# A Nanobody on a DAGKc Domain: Reading the Interface

## The starting design and its footprint

The target is a DAGKc domain-containing protein from Alphaproteobacteria, and the binder is a nanobody. Structures and outcomes here all come from computer prediction; none has been measured.

Target sequence: MIAPSVLDEILVFVNAQGGSADVVPKLREQWASIHFTHCFEDELCLEKPVREGDTANVYVVDGSEHCMKITSDPDFATGVLIAELSE

Starting design: QVQLQESGGGLVQAGGSLRLSCAASGSSLSRISRGWYRQAPGKEREFVAGISRRGITRYADSVKGRFTISRDNAKNTVYLQMNSLKPEDTAVYYCAVNPFIIDSDGNFIELDDPYWGQGTQVTVSS

Modelled complex:
Amino acid sequence: MIAPSVLDEILVFVNAQGGSADVVPKLREQWASIHFTHCFEDELCLEKPVREGDTANVYVVDGSEHCMKITSDPDFATGVLIAELSE
Amino acid sequence: QVQLQESGGGLVQAGGSLRLSCAASGSSLSRISRGWYRQAPGKEREFVAGISRRGITRYADSVKGRFTISRDNAKNTVYLQMNSLKPEDTAVYYCAVNPFIIDSDGNFIELDDPYWGQGTQVTVSS
């Protein structure tokens, strides 16, 4: 579970730092209990982000089982995917 | 609206080969992840092989070294070359559009609602 207020903080952080893969290590330092990863937004064709940002969108993932899976429900989320927007 | 046309299934002797094809038609899906899954009677559908938008491939351990996924973007078609077939490969094989993405570390992240084909039966006799 990732609280909505934490997702808001993550979005603010990503907007300030930029949505490139370089943001992932910075995010891990701030929220060590959350699994962060990165992709480009164009990998995600039909999925809806939980937050939309200036340079990236934010998705949540469930990694509680053997594989990571995108979820639409933050209550099942263990991780966050930062999806970088193209210019 | 995505339409998928699977072909290439059939009956084959153990040790034989088959090549599955899955042509996709519809708008704007020419560079999206593609996958092959299979479902044997009484079992859950399982991942077989996948190819990402960028061409990165991944295989289930049970088929590694025997199966090869490839794609022809000009034809919107993905292929599964199946060699050294075993009776345990008997299943309905489904192609999928948008079943996963690859993150920047190379990990697969599953997506919720891929588009599925109707399936093609592969039967491997001993």

Residues are numbered sequentially along each chain. The binder's CDR2 reaches an acidic pair on a target helix, Asp42 and Glu43: Arg53 lies against both, and Arg54 forms salt bridges with both. In CDR1, Ile32 rests on Cys45 in the adjoining loop. CDR3 does most of the rest. Ile101 sits against Cys39, Glu43 and Leu44, while Asp103 and Ser104 hydrogen-bond to the strand residues Thr37 and His38. Further along, Ile109, Glu110, Leu111 and Asp112 line the target loop around Met68, Lys69 and Ile70, and Tyr115 covers Leu46.

Each variant below is compared with the working design, meaning the best one so far.

## CDR2 and the acidic pair

Carrying Ser28Leu + Arg53Ser, the binder is predicted to attach to the target with about equal firmness, so the working design stays as it is. Residue 28, in CDR1, has no steady target contact before or after. Arg53 gives up its packing against Asp42 and Glu43, but Ser53 hydrogen-bonds to Glu43. That small polar link may be enough here, since Arg54 still supplies positive charge beside it.

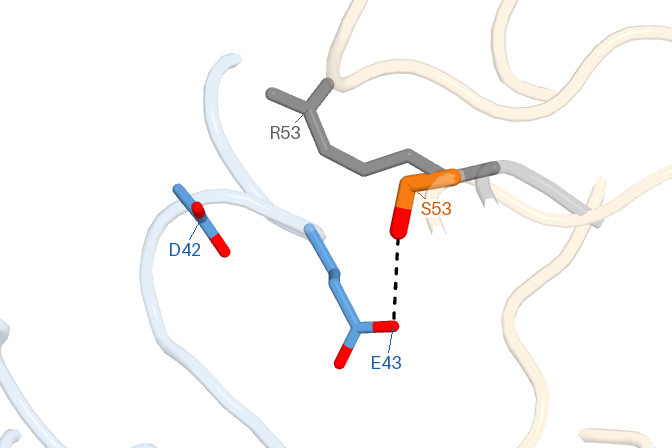
Close-up of Arg53Ser, with the old side chain gray, the new one orange, and target residues Asp42 and Glu43 blue. These views use one predicted model apiece and draw its polar contacts as dashes; the text follows the consensus of the predictions, so the two can differ.

For binding to the target, Arg53Lys + Arg54Glu is predicted to be strongly detrimental, and it is not carried forward. The model no longer places either residue on the target with confidence. Lys53 keeps the positive charge, whereas Glu54 brings a negative one to an acidic surface. Repulsion there is a likely cause, though the pair is not tested apart.

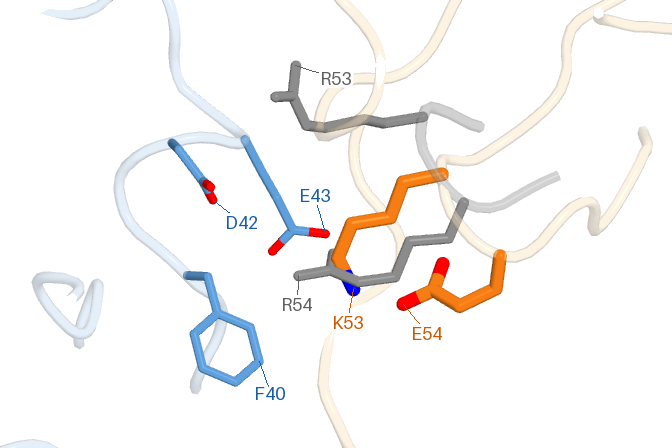
Close-up of Arg53Lys and Arg54Glu, with target residues Phe40, Asp42 and Glu43.

## The hydrophobic residues of CDR3

The Ile101Leu variant probably binds the target better, by prediction, and becomes the working design. Residue 101 touches Cys39, Glu43 and Leu44 both before and after, so the contacts do not explain the gain. Leucine and isoleucine are equally large and greasy but branch differently, and a better fit is a reasonable guess.

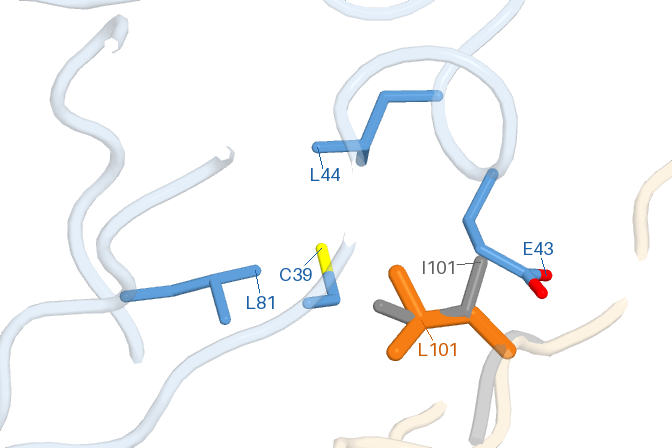
Close-up of Ile101Leu, with target residues Cys39, Glu43, Leu44 and Leu81.

In the Ile109Ser variant, the predicted bond with the target is far weaker than in the working design, which stays unchanged. Ile109 lies against Met68 and Lys69; with serine, the model finds no dependable placement. Serine is small and polar, so it probably cannot replace the greasy surface that isoleucine offers Met68.

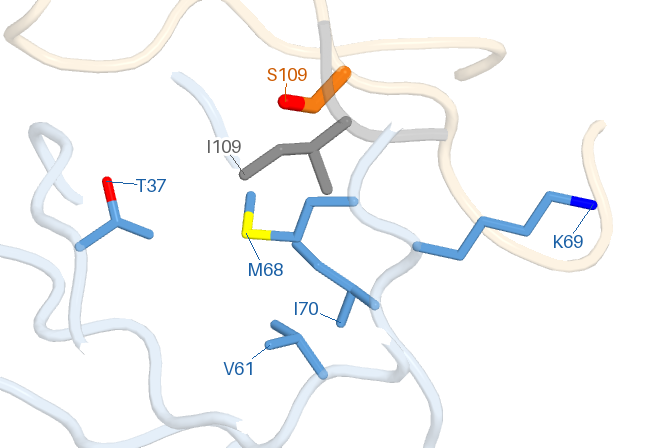
Close-up of Ile109Ser, with target residues Thr37, Val61, Met68, Lys69 and Ile70.

Summary line: Leu111Met + Tyr115Phe and binding to the target. Predicted direction: upward. Both substitutions are carried forward. Met111 keeps Leu111's contacts with Glu47 and Ile70, and Phe115 still covers Leu46. Nearby, Ile109 now also reaches Ile70, and Asp112 lies against Lys69. Both new side chains stay hydrophobic, which suits these contacts, but the gain cannot be assigned to either one.

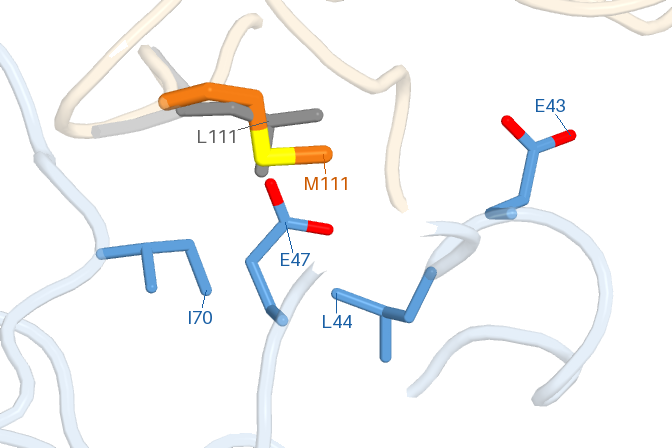
Close-up of Leu111Met, with target residues Glu43, Leu44, Glu47 and Ile70.

## CDR3 along the 67–70 loop

Carrying Glu110Phe + Phe115Ile, the binder is predicted to attach to the target much less firmly, and the working design stands. Phe110 keeps the backbone hydrogen bonds to Met68 and Ile70 and the contact with Cys67, but loses Lys69. Ile115 only grazes Leu46, and Arg54 loses Phe40. The missing acid beside Lys69 and the missing aromatic ring over Leu46 are both plausible causes; the pair does not separate them.

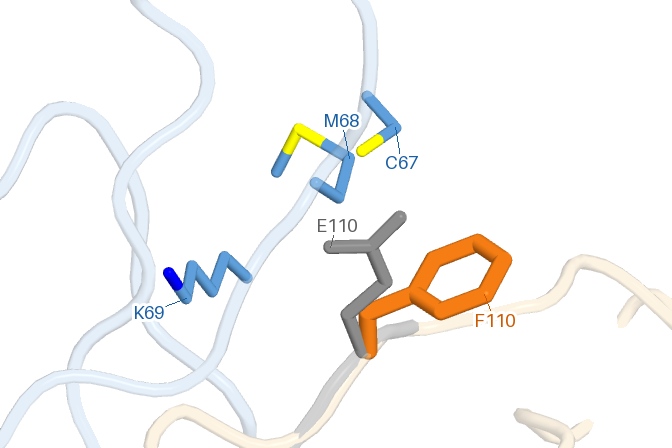
Close-up of Glu110Phe, with target residues Cys67, Met68 and Lys69.

For binding to the target, Leu101Ile + Met111Gly is predicted to be strongly detrimental, and it is dropped. Ile101 makes the same contacts as Leu101. Gly111, however, has only slight contact with Glu47 and Lys69 where Met111 sat against Glu47 and Ile70, and Asp112 loses its salt bridge and packing with Lys69. Glycine's lack of a side chain probably matters, though the change at 101 may contribute.

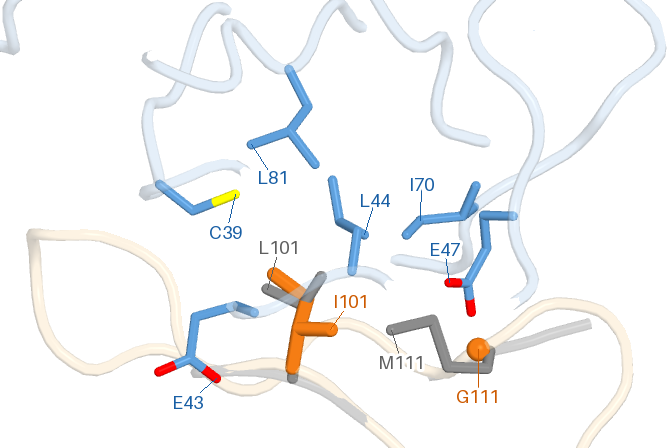
Close-up of Leu101Ile and Met111Gly, with target residues Cys39, Glu43, Leu44, Glu47, Ile70 and Leu81.

The Ile109Leu variant probably binds the target worse, by prediction, so isoleucine stays. Ile109 touches Met68, Lys69 and Ile70; Leu109 keeps only Met68. The two side chains match in size and greasiness, which suggests that this spot is sensitive to shape as well.

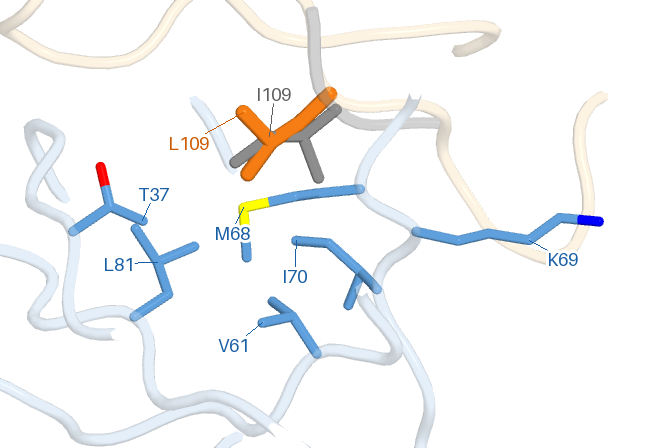
Close-up of Ile109Leu, with target residues Thr37, Val61, Met68, Lys69, Ile70 and Leu81.

## Residue 112, with its partners 115 and 32

In the Asp112Trp variant, the predicted bond with the target is far weaker than in the working design, which is kept. Asp112 both lies against Lys69 and forms a salt bridge with it. Trp112 keeps the packing but, being uncharged, cannot keep the salt bridge. That loss is the likeliest reason, perhaps along with tryptophan's bulk.

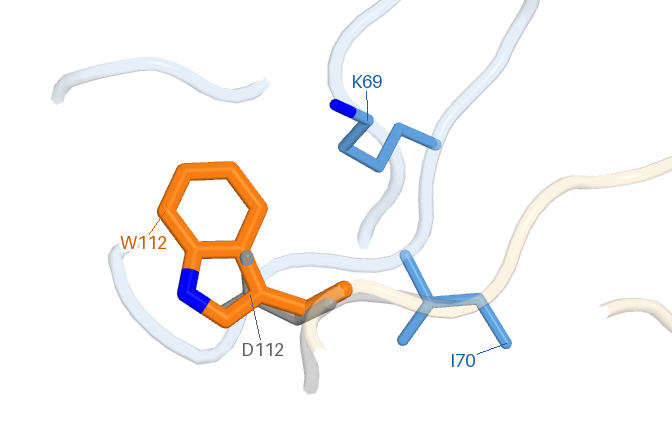
Close-up of Asp112Trp, with target residues Lys69 and Ile70.

Summary line: Asp112Tyr + Phe115Val and binding to the target. Predicted direction: downward. Neither substitution is kept. Tyr112 loses the salt bridge and meets Lys69 and Ile70 only lightly. Val115 has no steady contact where Phe115 covered Leu46, and Asn98 lets go of Leu46 too. Lost charge at 112 and lost size at 115 could each contribute.

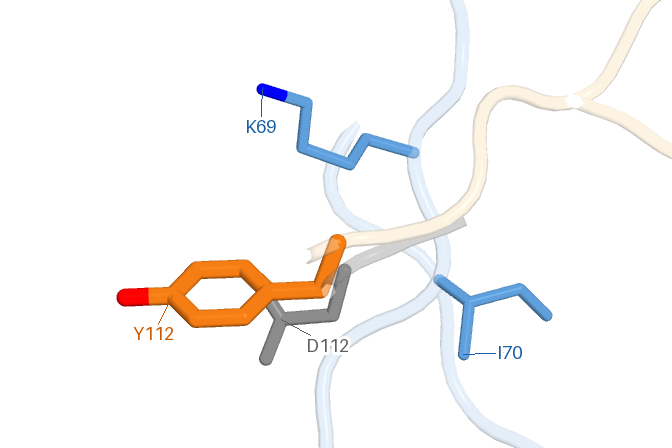
Close-up of Asp112Tyr, with target residues Lys69 and Ile70.

Carrying Ile32Met + Asp112Glu, the binder is predicted to attach to the target more firmly, and this becomes the working design. Met32 touches Cys45 and Leu46, as Ile32 did. Glu112 gives up Lys69 for new partners: it lies against Thr71, and its side chain hydrogen-bonds to both the backbone and the side chain of Ser72. Glutamate is the longer acid, which may help it reach them. Asn98 loses Leu46 and Met111 loses Ile70, and the two substitutions' shares remain unknown.

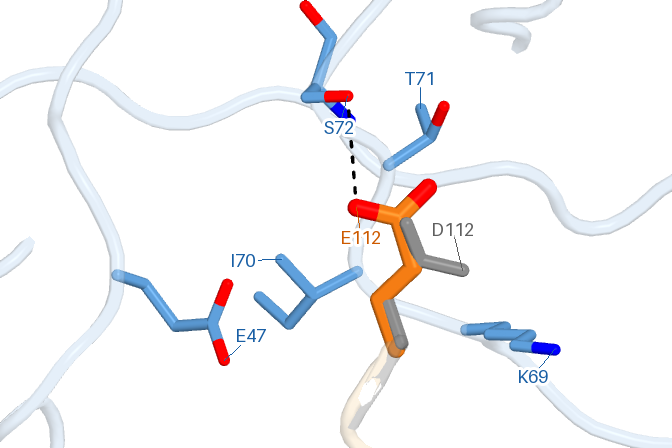
Close-up of Asp112Glu, with target residues Glu47, Lys69, Ile70, Thr71 and Ser72.

## The margins of CDR3, and CDR1

For binding to the target, Phe108Leu is predicted to be roughly neutral, so the working design does not change. Residue 108 brushes Met68 lightly with either side chain, and Arg53 loses its packing against Asp42. With so little contact at 108, there is probably little there to gain or lose.

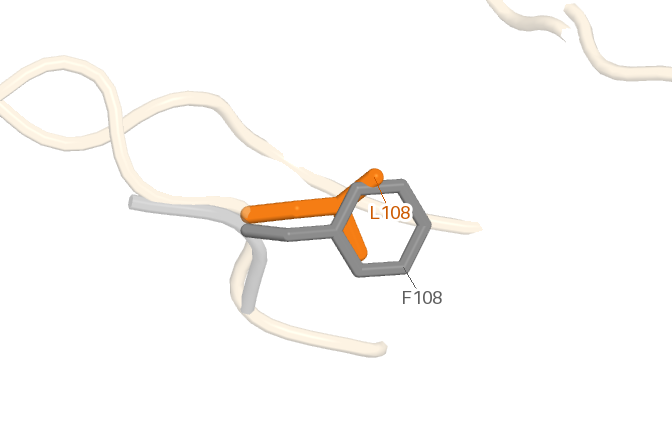
Close-up of Phe108Leu; no target residue is close enough to be drawn.

The Met32Val variant probably binds the target worse, by prediction, and methionine stays. Met32 spans Cys45 and Leu46; Val32 keeps only Cys45, and Arg54 loses its contact with Phe40. Valine is shorter, so it probably cannot cover both loop residues.

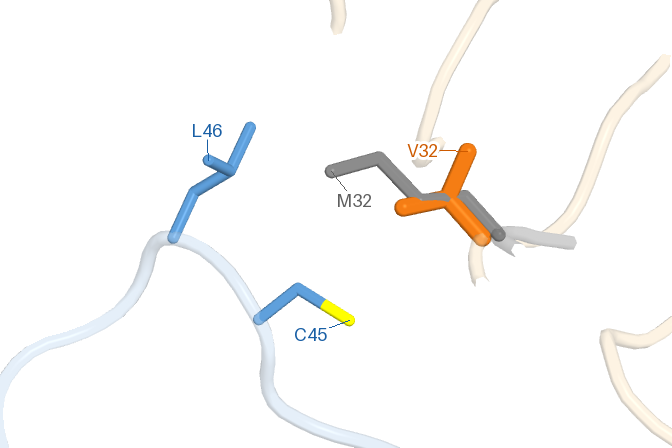
Close-up of Met32Val, with target residues Cys45 and Leu46.

In the Ile102Val + Asp113Lys variant, the predicted bond with the target is about as strong as in the working design, which stays as it is. Ile102 touches Cys39 only lightly, and Val102 does the same while also grazing Glu43. Residue 113 has no steady contact as aspartate or as lysine, even though its charge reverses. Leu101 picks up Ile70. Neither position appears to carry much of the interface.

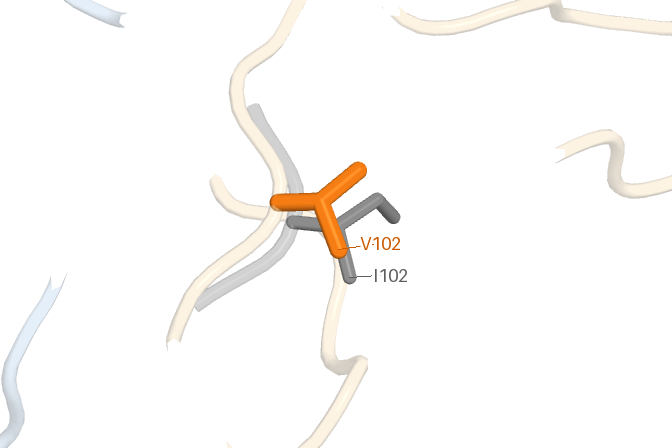
Close-up of Ile102Val; no target residue is close enough to be drawn.

## CDR2 and CDR3 revisited

Summary line: Arg54Phe and binding to the target. Predicted direction: downward. Arginine is retained. Arg54 lies against Phe40 and Glu43 and forms salt bridges with Asp42 and Glu43; Phe54 keeps only the packing against Glu43. An uncharged ring cannot answer two acids, which probably accounts for the loss.

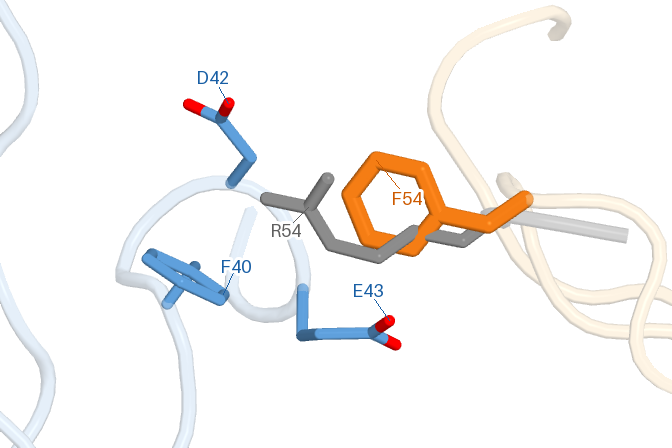
Close-up of Arg54Phe, with target residues Phe40, Asp42 and Glu43.

Carrying Leu101Ile + Glu110Arg, the binder is predicted to attach to the target less firmly, and the working design stands. The contacts do not show why. Ile101 keeps all of Leu101's contacts. Arg110 keeps the packing against Cys67 and Lys69 and the backbone hydrogen bonds, and adds a salt bridge with Glu65. Ile109, Met111 and Glu112 each gain a contact as well. Positive charge placed beside Lys69 may be costly, but that is only an inference, and the change at 101 may share the blame.

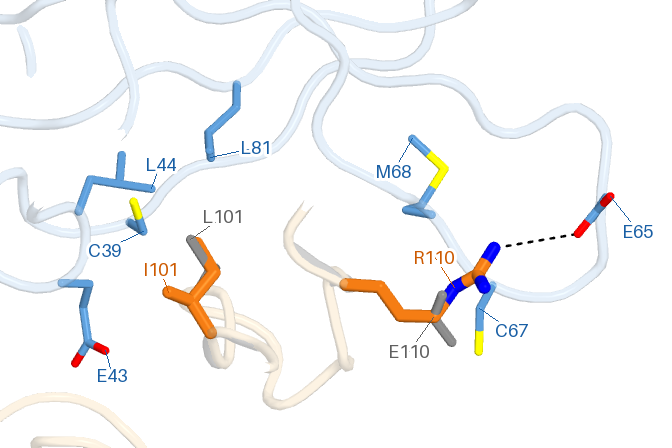
Close-up of Glu110Arg and Leu101Ile, with target residues Cys39, Glu43, Leu44, Glu65, Cys67, Met68 and Leu81.

## The final design and what this target wants

The best design overall is the one carrying Ile32Met, Ile101Leu, Leu111Met, Asp112Glu and Tyr115Phe. It is predicted to bind far better than the starting design.

Final design: QVQLQESGGGLVQAGGSLRLSCAASGSSLSRMSRGWYRQAPGKEREFVAGISRRGITRYADSVKGRFTISRDNAKNTVYLQMNSLKPEDTAVYYCAVNPFLIDSDGNFIEMEDPFWGQGTQVTVSS

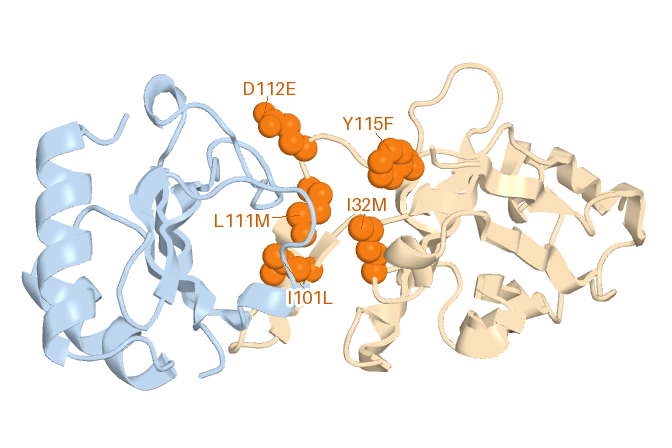
The whole final complex, with the target pale blue, the binder pale orange, and the side chains that differ from the start shown as orange spheres.

The predictions favor positive charge opposite Asp42 and Glu43. Arg54 is the key residue: phenylalanine alone weakens the predicted bond, and glutamate appears in a pair that fares much worse. Position 53 is more forgiving, since serine is tolerated alongside Ser28Leu.

They also favor well-fitted hydrophobic side chains. Position 109 wants isoleucine, as both serine and leucine lose ground on their own. Leucine beats isoleucine at 101 in a direct comparison. At 32, methionine does better than valine; its edge over isoleucine is not isolated. Methionine at 111 and phenylalanine at 115 arrive together in a favorable pair. Glycine at 111, and isoleucine or valine at 115, occur only in unfavorable pairs, so advice against them is more tentative.

Position 112 wants an acid. Tryptophan alone is strongly unfavorable, tyrosine fares poorly in a pair, and glutamate finds Thr71 and Ser72. At 110, glutamate is the safer choice, although phenylalanine and arginine were tried only in pairs. Asp103 and Ser104 hold Thr37 and His38 throughout and are untested, so keeping them is simply prudent.

Positions 28, 102, 108 and 113 seem to matter little to the predicted interface. What to avoid is clearer: negative charge facing Asp42 and Glu43, small or polar side chains at 109, and loss of the acid at 112.